The starting design is an antibody Fv directed at an OmpR/PhoB-type domain-containing protein from Planctomycetia. Every structure and outcome here is computed, and none is confirmed by experiment.

Target sequence: MTTATRELEFIAPETVAFRKKKVRVGGTSYRLLQTMFASTTGVVSVADLCPQVWGRTDVEHNTVKGAVHRARQVLMGLRHPLRCMLDGDVVRLE

Starting design: VH: EVQLVESGGGLVQPGGSLRLSCAASGFTSLLFFMHWVRQAPGKGLEWVASISLLNRFTYYADSVKGRFTISADTSKNTAYLQMNSLRAEDTAVYYCARTNFGSSSPGKTDYWGQGTLVTVSS VL: DIQMTQSPSSLSASVGDRVTITCRASQSISSYLAWYQQKPGKAPKLLIYSASSLQSGVPSRFSGSRSGTDFTLTISSLQPEDFATYYCQQTYLTRDTYGTFGQGTKVEIK

Here is the predicted structure of the unmutated complex.
């Protein structure tokens, strides 16, 4: 994975763009993708993700799983080379 | 070197206003929270306010809601605490602190400034 | 709000003693608890995060543990530099609050 493949454009309020494609996403997908793409390692713990995405720590596991799934679908629709994957207690951008 | 420096403390009369600043240096990421934590003379630590710099969510202790406003200017790596309608019980040393994210481990508050004194007295 | 009840408020101990400080949370906070050391005139210093994880550069004589809503900081063999005040802080962010602190425990030379 190179720095060039970690490009994703964020257009307020909730639009995400990659190359010539744009898509309006929900607020949780927007913030989740912002958090993942701002990470220098491409790995963010669920504990760190939840405050950034939902503004609280007490988020049910299935809520996190669904949000990660939806963010992955956004990247697939944009034909982005990276995917958000939930792996135990972390989310990876790989 | 990572450093947090508070400024803006001083003496103010009840009902007055004061703005504190917390300048951060040596950081390159926006994946963090900035906090204000205060300590009245001879007393324990009290969390006051927090802001997520990436997403701008803000949080306030009940004792300061409606009176204090936390904000940040990411271009200057600086967080602010605007304090209005000050009361004697707001007298304290005000620390800024930072919770860092961006690794596989949970976030932790490992950076603290040295504090700035606010005295509210008539 | 989540209340943190810290005990004892103070204790006297000798160099080499095993020291135990406890915090109880008013509701479940999972492992979202931190321990700090503070010396007079200084900012707090992080010792333990996530209930039991030791911060880099902190001596291994410090440890943290959790049992339900009860959290413990242990100093296995107290050293002269450990005379200080210790605070717990819950880091379980709810809708509109971040982290409340316990009242503190002053560890004094006997």
């Amino acid at each position: 994975m190179t720095t060039a493949t970690r490009e994703l454009e964020f257009i307020a309020p909730e639009t995400v763009a990659f190359r010539k494609k744009k898509v309006r996403v929900g607020g949780t997908s927007y913030r989740l993708l912002q958090t993942m793409f701002a990470s220098t390692t491409g790995v963010v713990s669920v504990a760190d993700l939840c405050p950034q995405v939902w503004g609280r720590t007490d988020v049910e596991h299935n809520t996190v799983k669904g949000a990660v799934h939806r963010a992955r679908q956004v990247l697939m629709g944009l034909r982005h080379p990276l995917r958000c994957m939930l792996d135990g207690d972390v989310v990876r951008l790989e | 070197e990572v450093q947090l420096v508070e400024s803006g403390g001083g003496l103010v009369q009840p009902g007055g206003s004061l703005r504190l600043s917390c300048a951060a240096s040596g950081f390159t990421s926006l994946l963090f929270f900035m906090h204000w934590v205060r300590q009245a003379p001879g007393k324990g630590l009290e969390w006051v306010a927090s802001i997520s710099l990436l997403n701008r969510f803000t949080y306030y202790a009940d004792s300061v809601k409606g009176r204090f406003t936390i904000s940040a200017d990411t271009s200057k790596n600086t967080a602010y605490l605007q304090m209005n309608s000050l009361r004697a019980e707001d007298t304290a040393v005000y620390y800024c602190a930072r919770t860092n994210f961006g690794s596989s481990s949970p976030g932790k508050t490992d950076y603290w400034g040295q504090g700035t004194l606010v005295t509210v007295s008539s | 709000d989540i209340q943190m009840t810290q005990s004892p408020s103070s204790l006297s101990a000798s160099v080499g003693d095993r020291v135990t400080i406890t915090c109880r949370a008013s509701q479940s906070i999972s492992s979202y608890l931190a321990w700090y050391q503070q010396k007079p005139g200084k900012a707090p210093k992080l010792l333990i995060y996530s209930a039991s994880s030791l911060q880099s550069g902190v001596p291994s004589r410090f440890s943290g543990s959790r049992s339900g809503t009860d959290f413990t900081l242990t100093i296995s063999s107290l050293q002269p530099e450990d005379f200080a005040t210790y605070y717990c802080q819950q880091t379980y962010l709810t809708r509109d609050t971040y982290g409340t602190f316990g009242q503190g425990t002053k560890v004094e030379i006997k």

HC and LC mark the binder's heavy and light chains, each numbered sequentially rather than by an antibody convention.

The Fv sits across two helical stretches of the target and the loop that follows the second. HC L31 and HC L54 cover target Q34, T35 and A38 in the first stretch. In the second, HC F33 rests on target P51, HC S52 and HC N55 hydrogen-bond to target Q52, and CDR-H3 meets target D48 through HC F101 and HC G107. The target loop from G55 to D58 is held by HC F57, HC Y59, LC Y32, LC Y92 and LC L93.

Each design below makes one edit to the parent sequence, meaning the best design up to that point, and is compared with it.

## Design 1: LC L93G

Swapping in LC L93G is predicted to leave the Fv a far weaker binder. In CDR-L3, the leucine lies against target P51, G55 and R56, while its backbone hydrogen-bonds to target T57. With glycine, the Fv cannot be placed reliably on the target. Glycine removes the nonpolar side chain and makes the backbone more flexible, so both kinds of contact probably suffer.

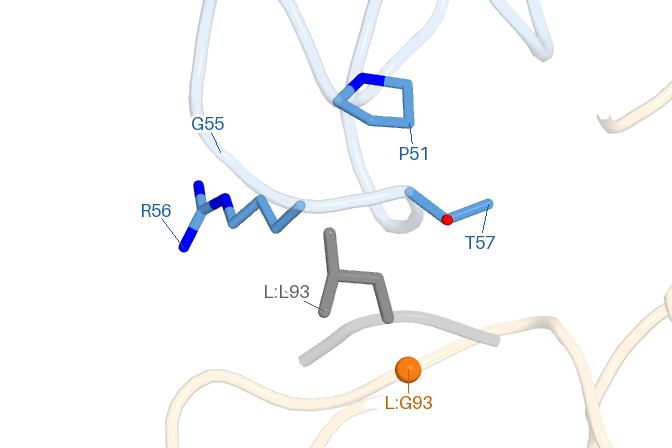
LC L93G laid onto the parent's pose near target P51, G55, R56 and T57, with the old residue in gray, the new in orange and the target's in blue. The close-ups each come from a single predicted structure, whose polar contacts are dashed; the text goes by what most predictions agree on, which may be fewer bonds.

## Design 2: LC Y92W

With LC Y92W, predicted binding stays about level with the parent sequence. Tryptophan rests against target T57 and D58 just as the tyrosine does. This part of CDR-L3 appears to have room for a larger ring, but the extra surface finds no new partner.

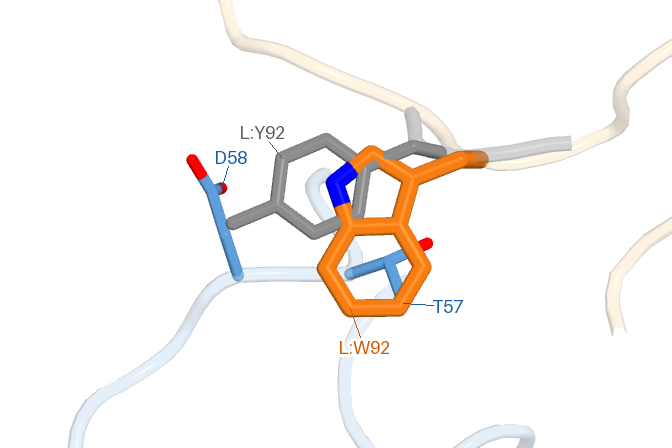
LC Y92W beside target T57 and D58.

## Design 3: HC S103A

The binder bearing HC S103A is expected to perform much like the parent sequence. The CDR-H3 serine only grazes target T41, V43, V44, S45 and D48, and alanine brushes target S39 and T40 instead. HC F101 picks up contact with target Q52. So loosely engaged a hydroxyl seems to cost little when removed.

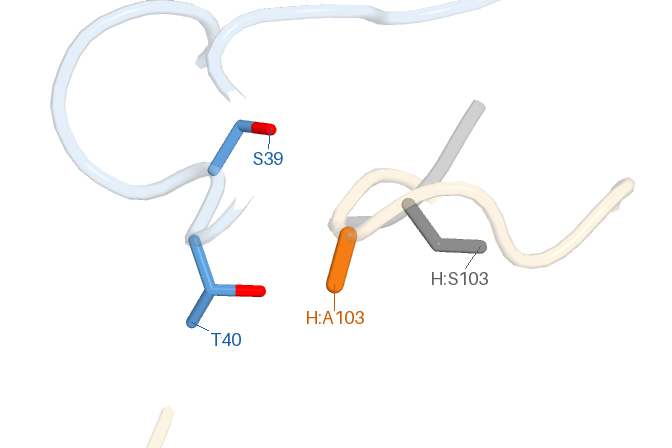
HC S103A near target S39 and T40, with the parent laid onto the new pose.

## Design 4: HC F101N

Introducing HC F101N gives an about equally good binder in the prediction. The phenylalanine leans on target D48, whereas asparagine makes no lasting contact, and the backbone hydrogen bond from HC G107 to target D48 also goes. The contacts do not explain why these losses are tolerated.

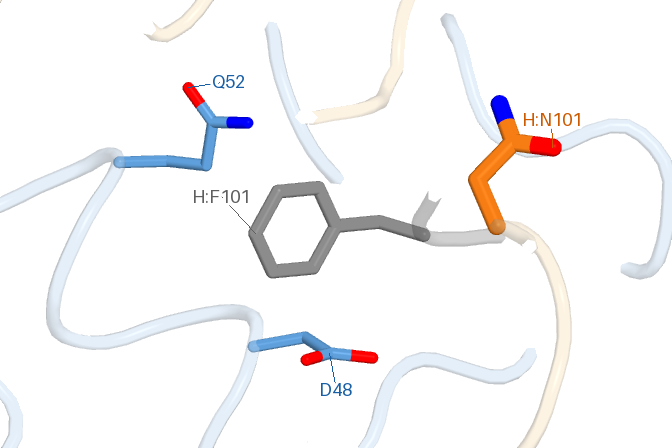
HC F101N with target D48 and Q52.

## Design 5: HC F57E

For HC F57E, modelled binding deteriorates sharply relative to the parent sequence. The CDR-H2 phenylalanine lies on target G55, where the absence of a side chain lets a flat ring approach the backbone. The glutamate design has no dependable binding pose. A flexible, charged group that prefers water is probably a poor substitute for that ring.

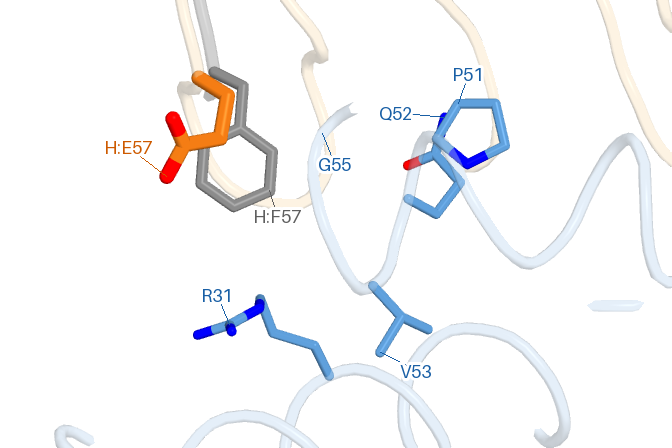
HC F57E among target R31, P51, Q52, V53 and G55.

## Design 6: HC L54V

The Fv carrying HC L54V is predicted to underperform the parent sequence. Leucine reaches from CDR-H2 to target Q34 and T35, and with valine the placement of the Fv becomes uncertain. Valine is also nonpolar, but it is shorter and branches next to the backbone, which suggests that reach and shape matter against this helix.

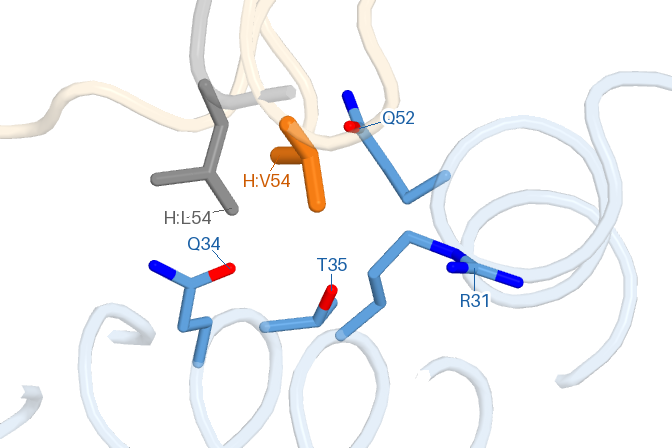
HC L54V near target R31, Q34, T35 and Q52.

## Design 7: HC Y59V

Swapping in HC Y59V is expected to make a much weaker binder. This CDR-H2 tyrosine both rests on target G55 and hydrogen-bonds to its backbone. No trustworthy pose emerges with valine. Its short side chain has neither ring nor hydroxyl, so it likely gives up both interactions.

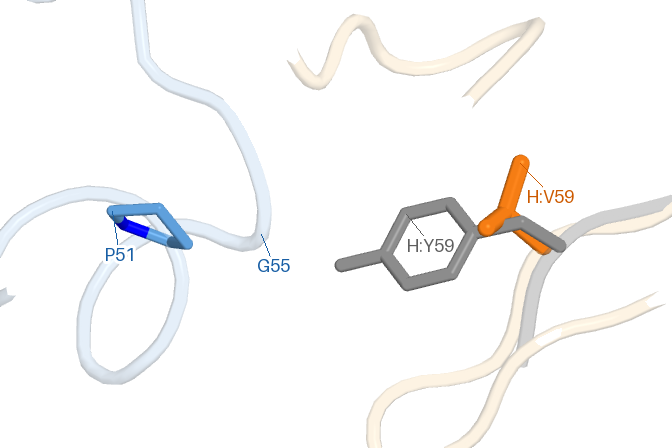
HC Y59V with target P51 and G55.

## Design 8: HC P106R

With HC P106R, predicted binding improves greatly over the parent sequence. The CDR-H3 proline only skims target S45, A47 and D48, while arginine hydrogen-bonds to target D48 through its backbone. Proline has no backbone NH to donate, so gaining one is a plausible cause, and a positive charge may also suit the acidic neighbor.

Elsewhere, new backbone hydrogen bonds join HC S104 to target D48 and HC L31 to target Q52, and HC L54 reaches target R31. HC G107 loses its bond to target D48, and HC Y59 loses its packing against target G55. The edit is carried forward.

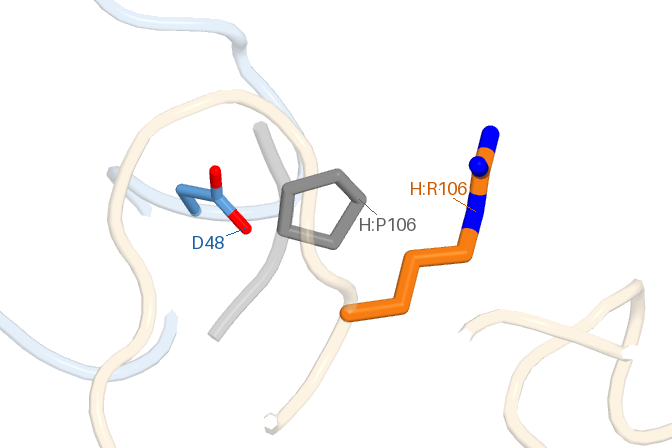
HC P106R at target D48, with the parent laid onto the new pose.

## Design 9: HC F101V

The binder bearing HC F101V falls short of the new parent sequence in computed binding. The phenylalanine now covers target D48 and P51, while valine touches target D48 and Q52. HC L31 loses its hold on target Q52 and meets target S39, HC S52 bonds to target Q52, and contact with target R31 passes from HC L54 to HC N55. Losing the ring against the nonpolar target P51 may be the cost, though the wider rearrangement could contribute.

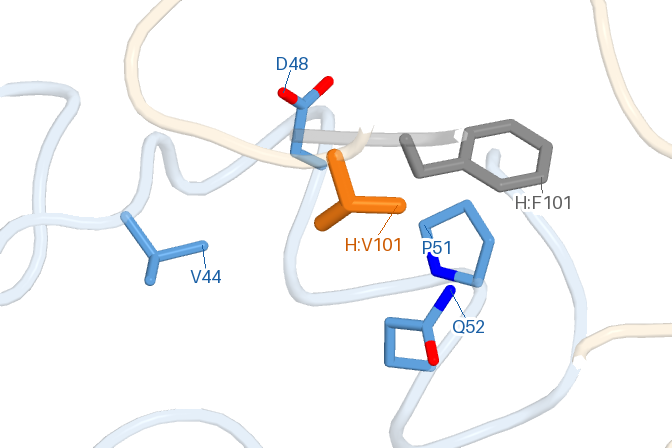
HC F101V among target V44, D48, P51 and Q52.

## Design 10: HC R106K

Swapping in HC R106K is predicted to leave the Fv a stronger binder. Lysine keeps the backbone hydrogen bond to target D48 and also settles against target A47. HC S104 loses its bond to target D48, but three neighbors gain backbone hydrogen bonds: HC F101 to target Q52, HC G102 to target D48, and HC S103 to the backbone of target S45. The charge is unchanged, so the slimmer side chain probably lets CDR-H3 seat more closely. This design becomes the parent sequence.

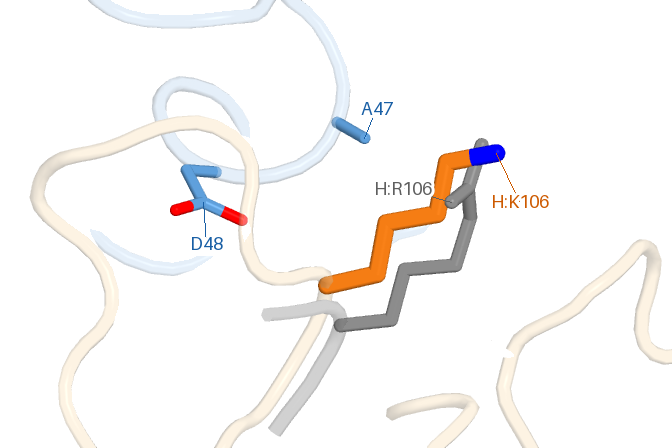
HC R106K beside target A47 and D48.

## Design 11: HC S103A

When HC S103A is made on this parent sequence, modelled binding is essentially unchanged. The serine now hydrogen-bonds to target S45 and D48, but through its backbone, and alanine keeps those bonds. HC G102 lets go of target D48 while HC S104 and HC S105 bond to it. The hydroxyl at HC position 103 again looks dispensable, and the parent sequence keeps its serine.

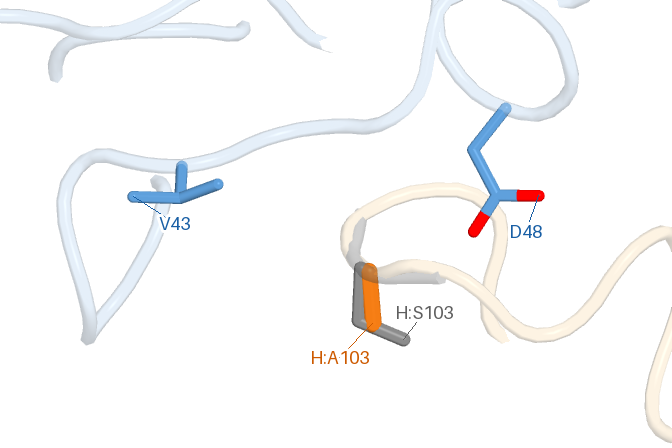
HC S103A near target V43 and D48.

## Design 12: HC F101S

The Fv with HC F101S is expected to underperform the parent sequence by a wide margin. Phenylalanine here spans target D48, P51 and Q52, whereas serine offers only a hydrogen bond to target Q52. HC S103 loses its bonds to target S45, and HC L31 its bond to target Q52. New contacts from HC N55 to target Q52 and HC F57 to target V53 do not compensate. Since asparagine is tolerated in the starting design, the ring seems to matter once CDR-H3 is more fully engaged, although asparagine is untested in this setting.

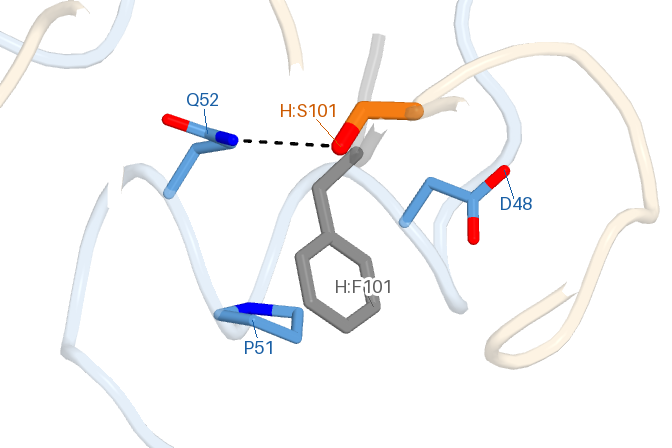
HC F101S with target D48, P51 and Q52.

## Design 13: HC S103M

Introducing HC S103M yields a far weaker binder in the prediction. The serine's backbone bonds to target S45 and D48 disappear, and methionine scarcely reaches target D48. HC F101 also comes away from target Q52, though HC S104 gains a bond to target D48. As alanine is accepted here, the likely problem is a side chain too bulky for the loop's close approach.

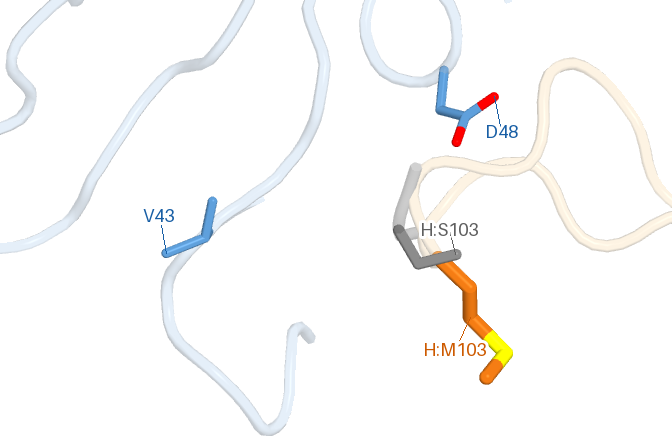
HC S103M near target V43 and D48.

## Design 14: HC L54F

For HC L54F, predicted binding drops steeply relative to the parent sequence. Phenylalanine touches target Q34 as leucine does, but HC L31 and HC F101 lose their backbone bonds to target Q52, and HC F101 no longer lies against it. HC F57 gains contact with target R31 and V53. The larger ring may shift the Fv on the target. Taken with the valine result, this points to a site sized for leucine.

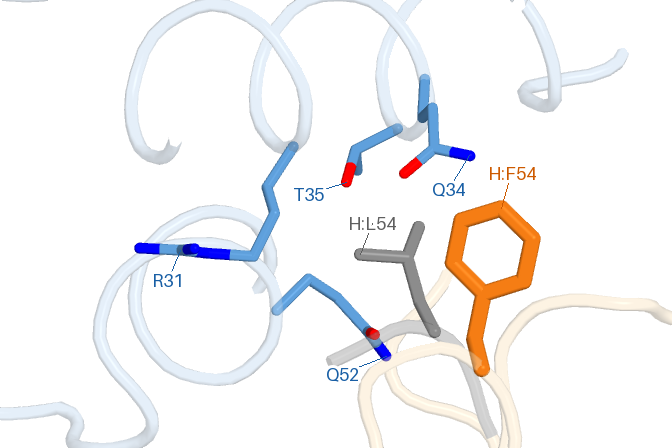
HC L54F among target R31, Q34, T35 and Q52.

## Design 15: HC F101A

The binder bearing HC F101A is computed to bind far less well than the parent sequence. Alanine makes only glancing contact with target D48 and Q52 and none with target P51. Hydrogen bonds from HC L31 to target Q52 and from HC S103 to the backbone of target S45 are lost, as is LC Y32's contact with target A47. CDR-H2 gains contacts with target Q52 and R31, but these do not offset the losses. As with serine, a small side chain appears unable to support the surrounding loop.

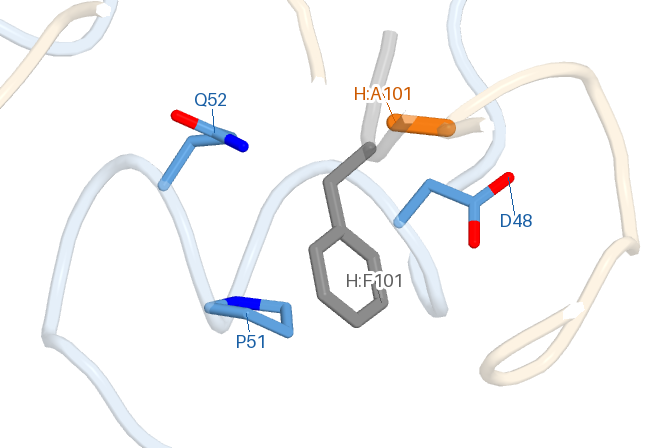
HC F101A with target D48, P51 and Q52.

## Design 16: LC Y92K

Swapping in LC Y92K is predicted to leave an about equally good binder. Lysine gives up the tyrosine's contact with target T57 but still lies against target D58. Its long chain and positive charge beside that aspartate may make up the difference, so a ring does not seem essential. The edit is not carried forward.

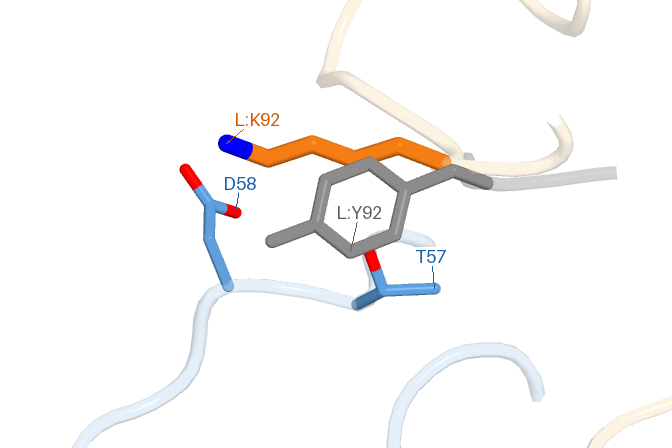
LC Y92K beside target T57 and D58.

## Design 17: LC Y92H

With LC Y92H, expected binding deteriorates greatly against the parent sequence. Histidine trades the tyrosine's packing against target T57 and D58 for a hydrogen bond to target T57. Tyrosine, tryptophan and lysine all rest on target D58, so that contact may be the important one.

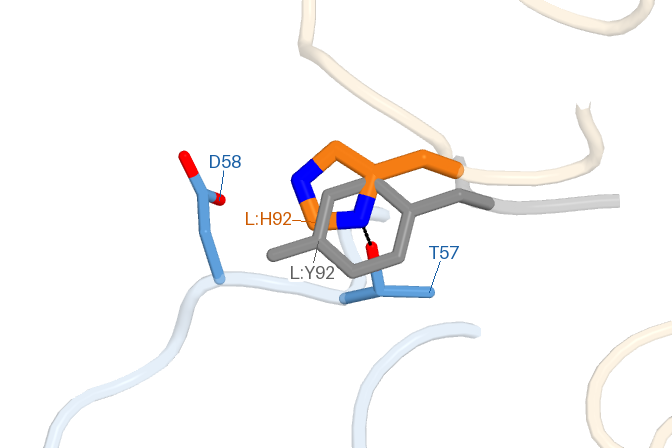
LC Y92H beside target T57 and D58.

## Design 18: HC Y59W

The Fv carrying HC Y59W is predicted to fall far behind the parent sequence. Tryptophan still lies on target G55 but lacks the tyrosine's hydrogen bond to its backbone. Backbone bonds from HC F101 to target Q52 and HC S103 to target S45 also vanish. An aromatic ring alone appears insufficient, and both replacements tried here lack the tyrosine's hydroxyl.

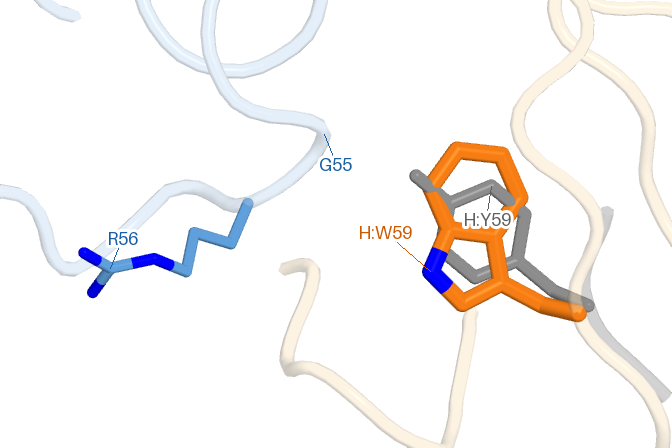
HC Y59W near target G55 and R56.

## The final design and what the target wants

The best design overall is design 10. It differs from the start only by HC P106K, reached by way of arginine, and is predicted to bind far better, with a confidently modelled interface.

Final sequence: VH: EVQLVESGGGLVQPGGSLRLSCAASGFTSLLFFMHWVRQAPGKGLEWVASISLLNRFTYYADSVKGRFTISADTSKNTAYLQMNSLRAEDTAVYYCARTNFGSSSKGKTDYWGQGTLVTVSS VL: DIQMTQSPSSLSASVGDRVTITCRASQSISSYLAWYQQKPGKAPKLLIYSASSLQSGVPSRFSGSRSGTDFTLTISSLQPEDFATYYCQQTYLTRDTYGTFGQGTKVEIK

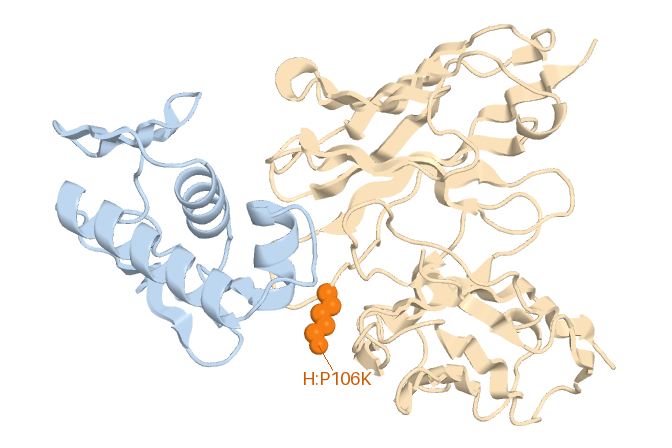
The whole final complex, with the target in pale blue, the binder in pale orange and the side chain introduced by HC P106K as orange spheres.

The predictions favor a CDR-H3 whose backbone can hydrogen-bond to target S45, D48 and Q52. At HC position 106, that means lysine ahead of arginine, and either well ahead of proline. With the loop seated this way, HC position 101 does best with phenylalanine across target D48, P51 and Q52, and valine, serine and alanine are to be avoided. HC position 103 should stay small, as serine or alanine rather than methionine.

Around the target loop from G55 to D58, the predictions favor the ring of HC F57, the ring and hydroxyl of HC Y59, and the nonpolar side chain and backbone bonds of LC L93. Every replacement tried at those positions carries a large predicted cost. LC position 92 is more permissive, accepting tyrosine, tryptophan or lysine against target D58, but not histidine. Against the helix bearing target Q34, HC position 54 is best left as leucine, avoiding both the shorter valine and the bulkier phenylalanine.